# Tuning a minibinder against a DUF3052 protein

The target is a DUF3052 domain-containing protein from Eubacteriales, and the sequence used may be one domain of it.

Target sequence: MELLRKLNVKDQKAVLVINPPEEFKHVLALWKDVLSVHENSPIEPHQFVLIFAKDKAQLEQIKPTLKTSMDPGGLIWVSYPKKSSKLYTSDLSRDDFWDAFKELGLEPVRQVALDEDWSALRFKPSNAIKRK

The starting design is a 94-residue minibinder: EEEEELEEDEEEGEYYLSREQLRRFMRGLKGLPSAKARLAASLYADIFAEVGPEVVASMSAEQQAALFVDAFNEHNFDISEERLLDVFQEMRAQ

Modelled complex:
């Protein structure tokens, strides 16, 4: 509940979760009470996509899937291990994400903690970002 | 010189901090690209909510800078303790 609000979930009815870590699966079980949860699954677009990338190799592997799995204007969250994580060591940094999805026309707009091990960034199309 | 605005619906998840407080934090980060300042404000609000408003309110600007620099580095966000101290001192002066 709190985490879904933190991830800006409002009226989305389904989530596509890609590469969920084992310890996150209990959260997904709770989400099934209020959402349809699809893991690493269909090629159809989703309004809410949550992707876990533990390292640079995984980040590159999800780009083609993300291209076919997102709806324009949907919730797009990409998560990576925190520097402080005791469970994960990663070659990813936040600077890796500034340009990571530029070829897909996406820019990071929001950052939150998912838990003690995972940080998450929300992405939006560059043309959907309000500028004055 | 373009500035990015905070999203109305994104603010609802940070009920411990007002929209004005977040804008003041962002303004304190002048000299950073506005996209980076927006991400910093989002992370600041998230950490603030996790720590709790009463705990943060009990801290000096120096203590806040030390806490938040560690939290920002934890999320792989590079910002100096000195920069955060300047921001928090400016926010208190207003």
């Amino acid at each position: 509940m709190e985490l879904l609000r933190k991830l800006n979930v409002k009226d989305q009815k389904a989530v596509l979760v890609i590469n969920p870590p084992e310890e996150f699966k209990h959260v997904l079980a709770l989400w099934k009470d209020v959402l349809s949860v699809h893991e690493n699954s269909p090629i159809e677009p989703h309004q809410f996509v949550l992707i876990f990338a533990k390292d640079k190799a995984q980040l590159e592997q999800i780009k083609p899937t993300l291209k076919t799995s997102m709806d324009p204007g949907g919730l797009i969250w990409v998560s990576y291990p925190k520097k402080s994580s005791k469970l994960y060591t990663s070659d990813l940094s936040r600077d890796d994400f500034w340009d990571a999805f530029k070829e897909l026309g996406l820019e990071p707009v929001r950052q939150v903690a998912l838990d003690e091990d995972w940080s998450a960034l929300r992405f939006k199309p560059s043309n959907a970002i309000k500028r004055k | 010189e373009e500035e990015e605005e905070l999203e109305e619906d994104e603010e609802e998840g940070e009920y411990y901090l007002s929209r004005e407080q977040l804008r003041r934090f962002m303004r304190g980060l002048k000299g950073l690209p506005s996209a980076k300042a927006r991400l910093a404000a989002s992370l600041y609000a998230d950490i603030f909510a996790e720590v709790g408003p009463e705990v943060v309110a009990s801290m000096s600007a120096e203590q806040q800078a030390a806490l938040f620099v560690d939290a920002f580095n934890e999320h792989n966000f590079d910002i100096s303790e000195e920069r955060l101290l300047d921001v928090f001192q400016e926010m208190r002066a207003q």

The target's site includes the strand residues from Pro108 to Ala113, the nearby Tyr80 and Trp98, and basic residues such as Lys6, Lys83, Arg94 and Lys124. The binder meets it with helix 2, the end of helix 4 with the following loop, and an acidic N-terminal segment.

All structures and outcomes here are computed predictions, and nothing has been measured. Each mutant is built from the best design so far, the incumbent, and compared with it.

## 1. Glu7Arg, Leu43Ala, Phe77Ala

This mutant scores far below the starting design, and the model cannot place it reliably. In the incumbent, Glu7 forms a salt bridge with target Lys124, Leu43 rests on target Gln111, and Phe77 lies against target Arg94. Reversing a charge and trimming two hydrophobic side chains could each be costly, but the effects cannot be separated.

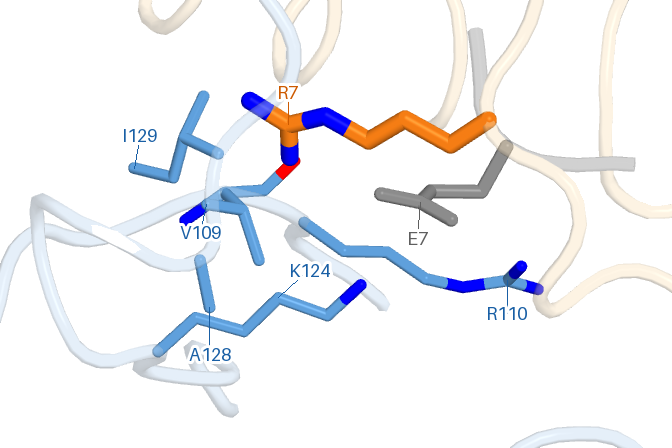
Glu7Arg near target Arg110 and Lys124, with the mutant laid onto the earlier pose; old side chains are gray, new ones orange and target residues blue. In every panel, a dashed line is a polar contact in that particular model; some don't hold up in repeat predictions, and the text doesn't count them.

## 2. Glu12Gln, Ala35Tyr, Asn73His

These changes give a far better predicted binder, which becomes the incumbent. Ala35, in helix 2, only grazes target Trp98, whereas tyrosine settles against it. Gln12 just reaches target Lys6, and His73 brushes target Lys83 as asparagine did. The pairing of aromatic rings is the most plausible source of the gain, though it is not tested alone.

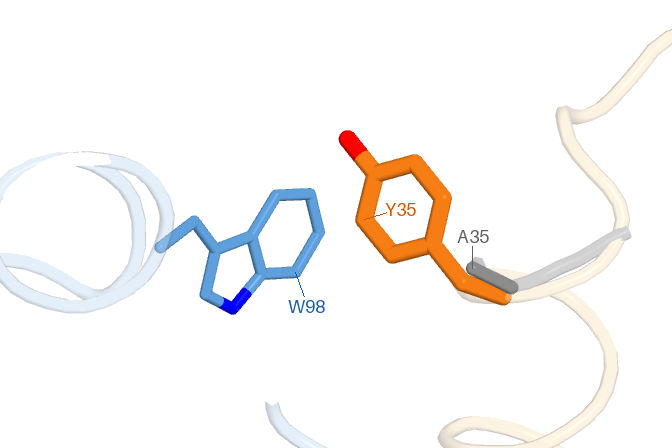
Ala35Tyr beside target Trp98.

## 3. Glu5Asn, Glu7Lys

The mutant scores level with the incumbent, which stays. Position 5 loses its salt bridge to target Lys132 and its backbone hydrogen bond to target Lys130, while position 7 lets go of target Lys124. Meanwhile, binder Glu8 pairs with target Arg122. A loop so rich in acids can probably trade one partner for another, so Glu7 appears dispensable.

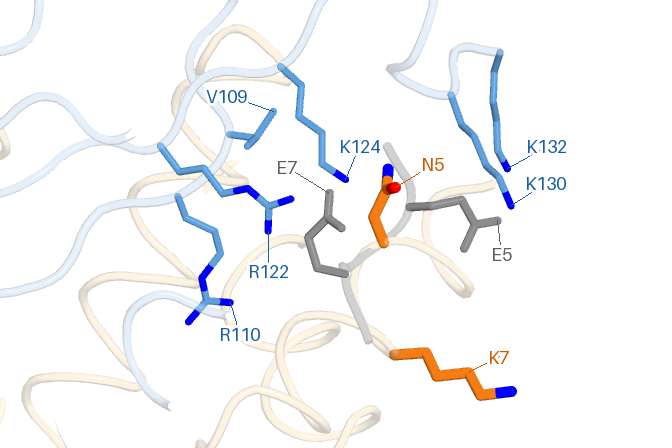
Glu5Asn and Glu7Lys with target Arg122, Lys124, Lys130 and Lys132.

## 4. Glu7Gln, Arg38Glu, Asp46Met

By the score, this combination is far inferior, and it has no dependable pose. Arg38 normally lies on target Val109 and hydrogen-bonds to the backbone of target Pro108, a donor role that glutamate cannot fill. Methionine cannot reproduce the bonds from Asp46 to target Lys6 and the Ala113 backbone. Since position 7 has already tolerated a change, these two helix 2 positions are the likelier culprits.

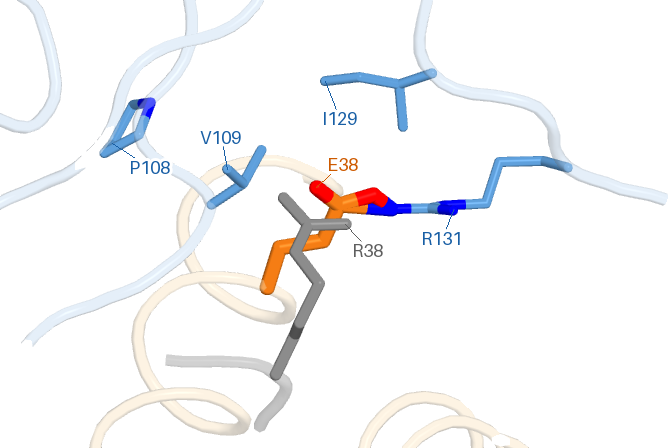
Arg38Glu near target Pro108 and Val109.

## 5. Ser42Gln, Asn76Asp

The pair makes a poorer predicted binder. Gln42 still leans on target Arg110 but lacks serine's hydrogen bond to the backbone of target Gln111, perhaps because it is too long for that spot. Asp76, in the loop after helix 4, stays against target Lys83 and adds a bond from its backbone to target Arg94. Either change could be responsible.

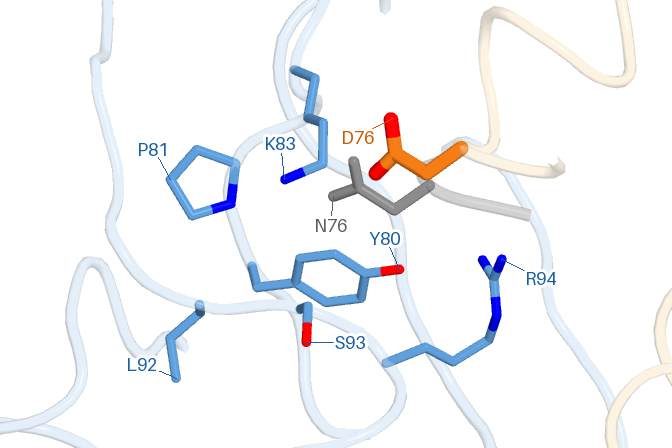
Asn76Asp among target Tyr80, Lys83 and Arg94.

## 6. Val87Gly

This mutant scores above the incumbent and replaces it. Position 87 lies in helix 5 and makes no lasting contact with the target as either residue, so the contacts do not explain the gain. Glycine usually destabilizes helices, which makes this a poor basis for a general rule.

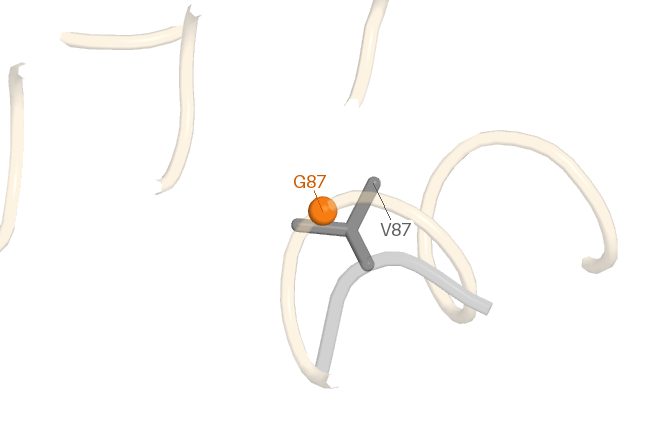
Val87Gly, with no target residue close enough to draw.

## 7. Asp46Glu, His75Gly

The result is a far poorer predicted binder whose placement is uncertain. His75, at the end of helix 4, nestles against target Lys82, Ala113 and Ser119 and hydrogen-bonds to that serine. Glycine removes the ring altogether. Glu46 keeps its charge, but the extra length may spoil the fit to target Lys6 and Ala113. Losing the histidine looks more drastic, although neither change is isolated.

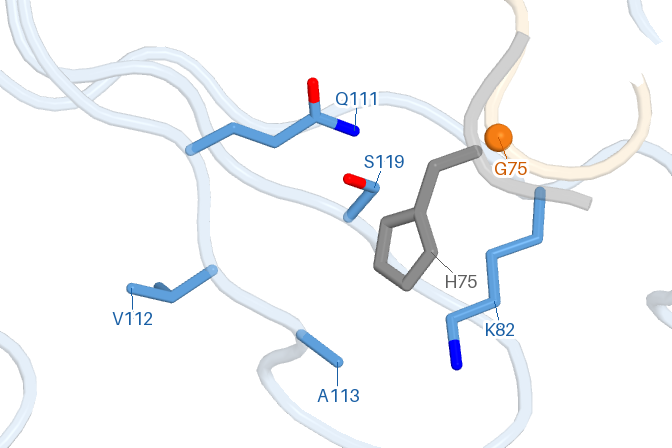
His75Gly near target Lys82, Ala113 and Ser119.

## 8. Leu43Met, Phe77Leu

With these changes, the design scores below the incumbent. Met43 touches target Val112 as well as Gln111, but the backbone hydrogen bond between position 43 and target Gln111 disappears. Leu77 only skims target Arg94 and Gln111, and phenylalanine's contact was also light by this stage. The lost backbone bond may matter more than the added contact.

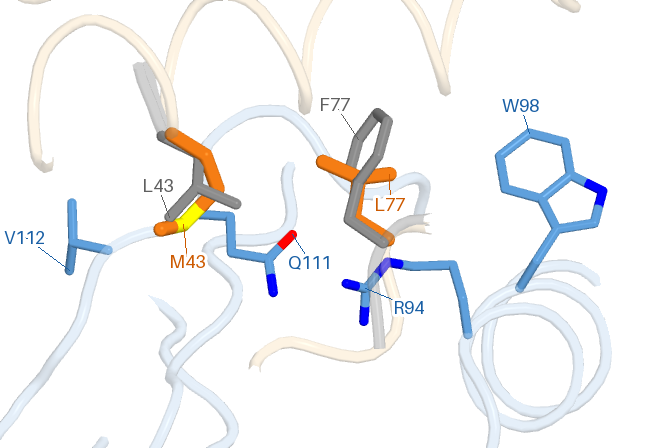
Leu43Met and Phe77Leu with target Arg94, Gln111 and Val112.

## 9. Glu1Ser, Phe77Val

This mutant is superior by the score, and both changes are carried forward. Val77 sits against target Arg94, where Phe77 merely brushed target Gln111. Next door, binder Asn76 gains a hydrogen bond to the backbone of target Leu92, although His75 loses its bond to target Gln111. Position 1 grazes target Lys132 either way. A compact side chain at 77 may help the loop settle, but Ser1 could contribute too.

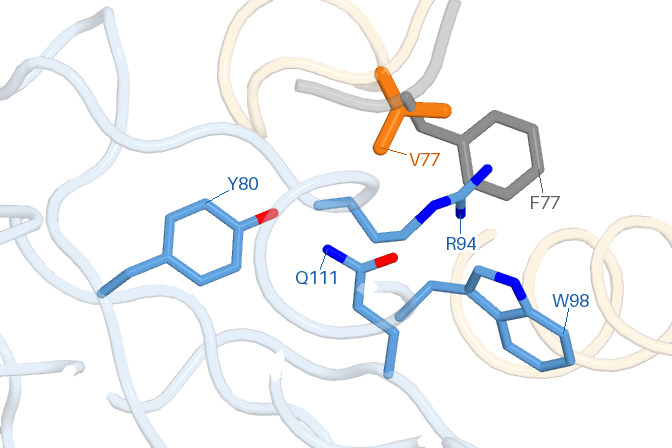
Phe77Val near target Tyr80, Arg94, Trp98 and Gln111.

## 10. Glu2Phe, Asp46Ser

The new design is a poorer predicted binder. Ser46 keeps the contact with target Val112 and the hydrogen bond to the target Ala113 backbone, but has no charge to pair with target Lys6. Binder Glu50 takes up that lysine, apparently without making up the difference, and binder Glu10 loses its salt bridge to target Arg110. Phe2 hardly reaches target Lys132.

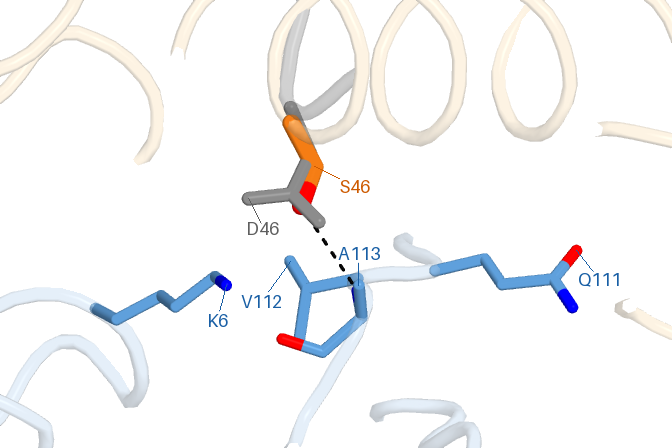
Asp46Ser with target Lys6, Val112 and Ala113.

## 11. Glu14Ala, Asp46Ser

This pairing also scores below the incumbent. Ala14 gives up a salt bridge from the N-terminal loop to target Arg5. Ser46 again loses target Lys6, and the link from binder Glu10 to target Arg110 again breaks. Two declines sharing Asp46Ser suggest that the charge at 46 matters, though Ala14 may add a cost.

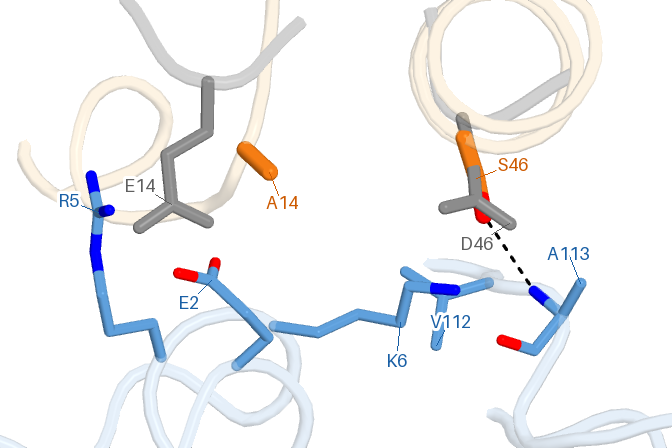
Asp46Ser and Glu14Ala with target Arg5, Lys6 and Ala113.

## 12. Asn76Gly

The score is essentially unchanged, and Asn76 is kept. Asparagine lies against target Tyr80 and Lys83 and hydrogen-bonds to the backbone at target Lys83 and Leu92. Glycine has only faint contact with target Lys83 and Arg94. Those bonds may be worth little overall, or glycine's backbone freedom may compensate for them.

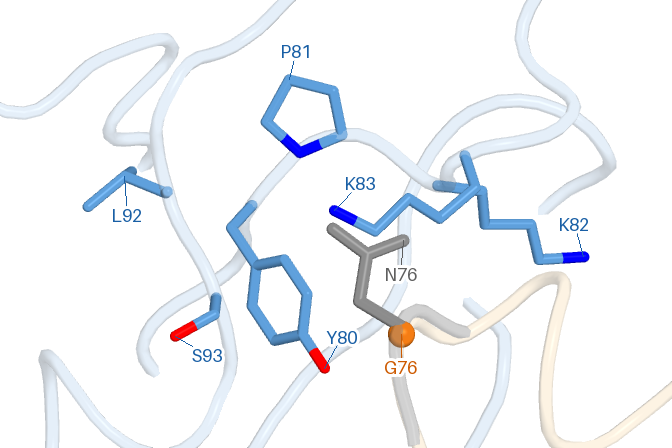
Asn76Gly near target Tyr80, Lys83 and Leu92.

## 13. Gly13His

This mutant ties with the incumbent and is not adopted. Gly13, in the N-terminal loop, has no regular partner, and histidine only glances off target Arg5. There seems to be room for a ring here, but nothing that holds it.

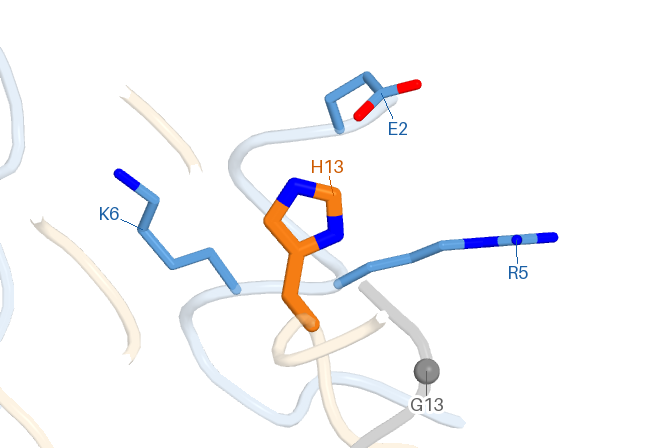
Gly13His near target Arg5 and Lys6, with the old binder laid onto the new pose.

## 14. Leu43His

This single change makes a far poorer predicted binder, and the model no longer finds a trustworthy arrangement. Leu43 lies against target Gln111 and shares a backbone hydrogen bond with it. A rigid, polar ring probably cannot fit as leucine does. With the earlier alanine and methionine mutants, this suggests that the position is particular about shape as well as hydrophobicity.

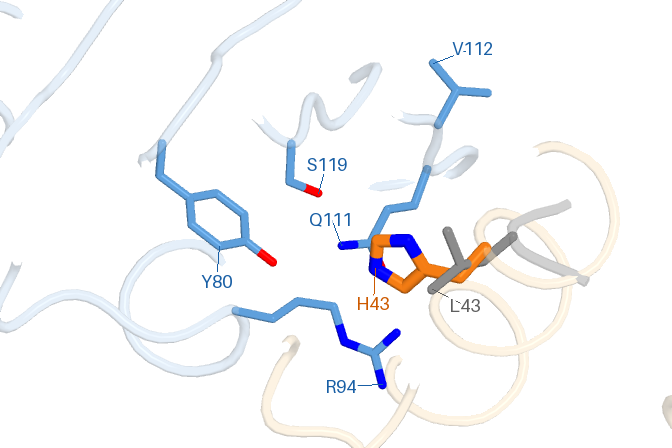
Leu43His near target Tyr80, Gln111 and Val112, with the mutant laid onto the earlier pose.

## 15. Glu2Phe

Alone, Glu2Phe scores about the same as the incumbent, which remains. Neither residue keeps hold of the target. This points to Asp46Ser as the cause of the decline in mutant 10. The salt bridge from binder Glu10 to target Arg110 vanishes here too, so its loss is unlikely to explain that decline.

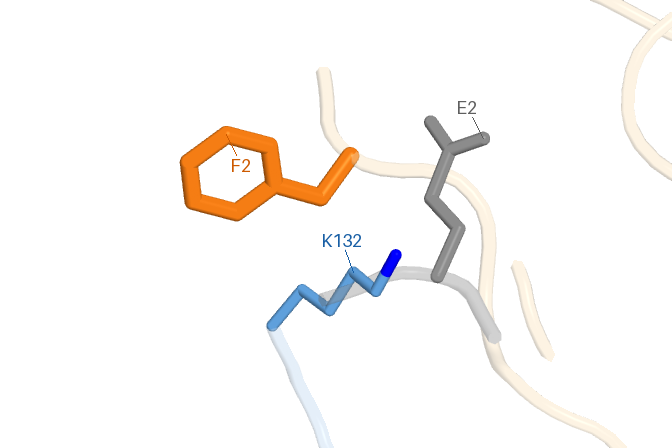
Glu2Phe near target Lys132, with the old binder laid onto the new pose.

## 16. Tyr15Phe, Asn76Glu

The mutant is inferior by the score. Position 15 stays clear of the target with or without its hydroxyl. Glu76 still lies against target Tyr80 and Lys83 but loses asparagine's hydrogen bonds to the target backbone. Glycine lost those without penalty, so an acid, which cannot donate to backbone carbonyls, may be actively unwelcome here. That also fits Asp76 in mutant 5, although both acids come with another change.

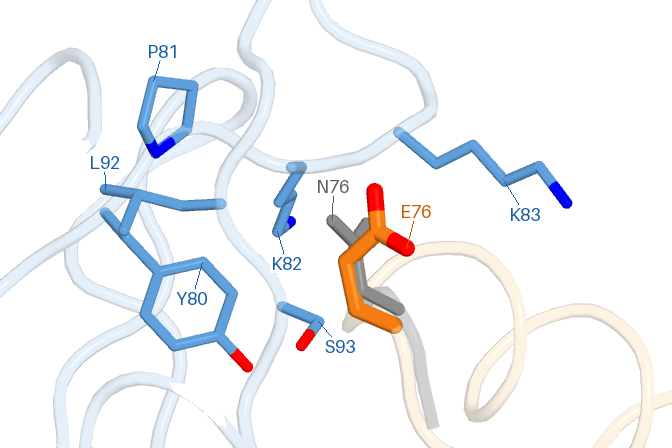
Asn76Glu near target Tyr80, Lys83 and Leu92.

## 17. Glu10Asp, Leu39Phe

Together these score far below the incumbent and leave the pose unresolved. Leu39, in helix 2, is surrounded by target Arg94, Pro108, Val109, Arg110 and Leu121, and a phenyl ring may be too bulky for this hollow. Asp10 shortens the side chain that pairs with target Arg110. Because that bridge has been lost harmlessly before, Phe39 is the stronger suspect.

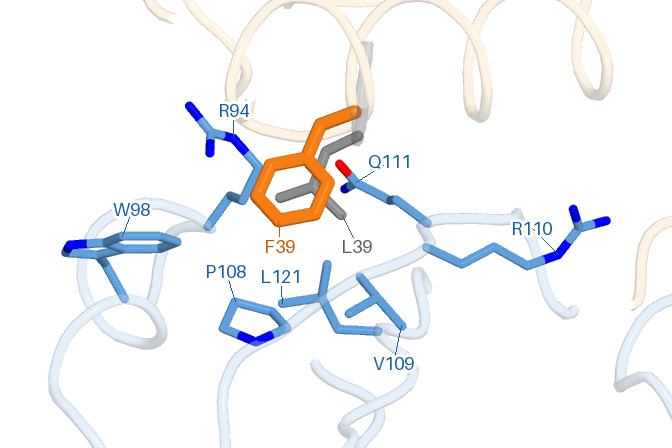
Leu39Phe among target Arg94, Pro108, Val109, Arg110 and Leu121.

## 18. Glu4Tyr, Glu10Leu

The predicted binding is comparable, so the incumbent stands. Position 4 trades a light touch on target Lys130 for one on target Lys132. Leu10 gives up the salt bridge to target Arg110, while binder Asp9 finds target Lys10. The loop again seems to rearrange at little cost, adding to the suspicion of Phe39 in mutant 17.

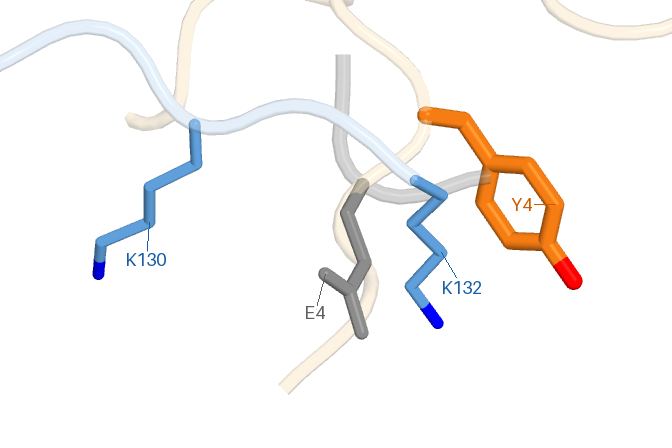
Glu4Tyr near target Lys130 and Lys132.

## 19. Asp46Tyr, Val77Lys

This mutant is far inferior by the score, with no convincing placement on the target. Tyrosine puts a large, neutral ring where Asp46 fits against target Lys6, Val112 and Ala113. Lysine brings a positive charge to where Val77 meets target Arg94. Crowding and repulsion are both plausible, and either or both may be at work.

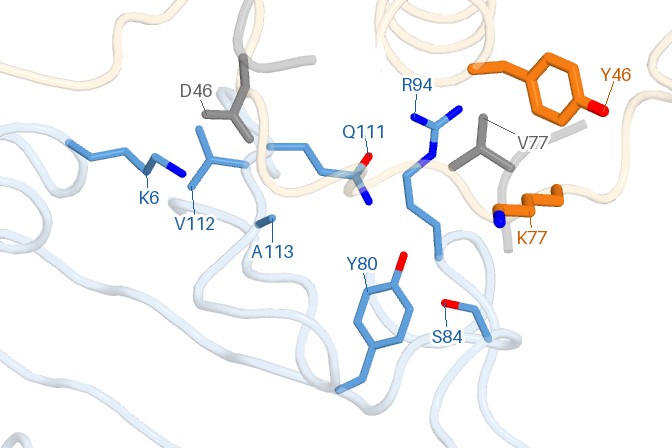
Asp46Tyr and Val77Lys near target Lys6, Arg94 and Ala113, with the mutant laid onto the earlier pose.

## The best design

Mutant 9 is the best overall, a far better predicted binder than the start, with a confidently modelled interface. It carries Glu1Ser, Glu12Gln, Ala35Tyr, Asn73His, Phe77Val and Val87Gly.

Final sequence: SEEEELEEDEEQGEYYLSREQLRRFMRGLKGLPSYKARLAASLYADIFAEVGPEVVASMSAEQQAALFVDAFHEHNVDISEERLLDGFQEMRAQ

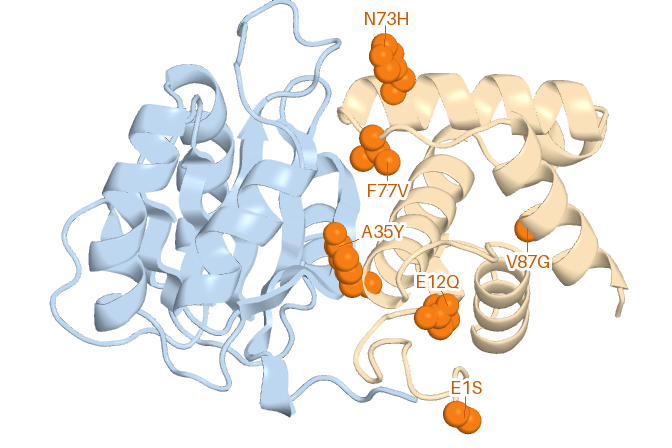
The final complex, with the target pale blue, the binder pale orange and the side chains that differ from the start as orange spheres.

## What this target wants

The predictions favor a binder whose helix 2 fits closely along the target strand from Pro108 to Ala113. The clearest preference is for Leu43 against target Gln111, where histidine alone is enough to lose the pose. Next comes a short acid at 46, reaching target Lys6 and the Ala113 backbone. Mutants with several changes also support an aromatic residue at 35 against target Trp98, Arg38 on target Val109, Leu39 in the hollow by target Leu121, and Ser42 bonded to the target backbone.

Around the end of helix 4, the predictions favor His75 against target Ser119, a neutral asparagine or glycine at 76, and a compact valine at 77 beside target Arg94. The acidic N-terminal loop complements the target's basic residues, but several of its salt bridges appear interchangeable.

The changes to avoid, mostly inferred from combined mutants, are rings at 39, 43 or 46, loss of the Asp46 charge or the His75 side chain, acids at 38 or 76, and a positive charge at 77.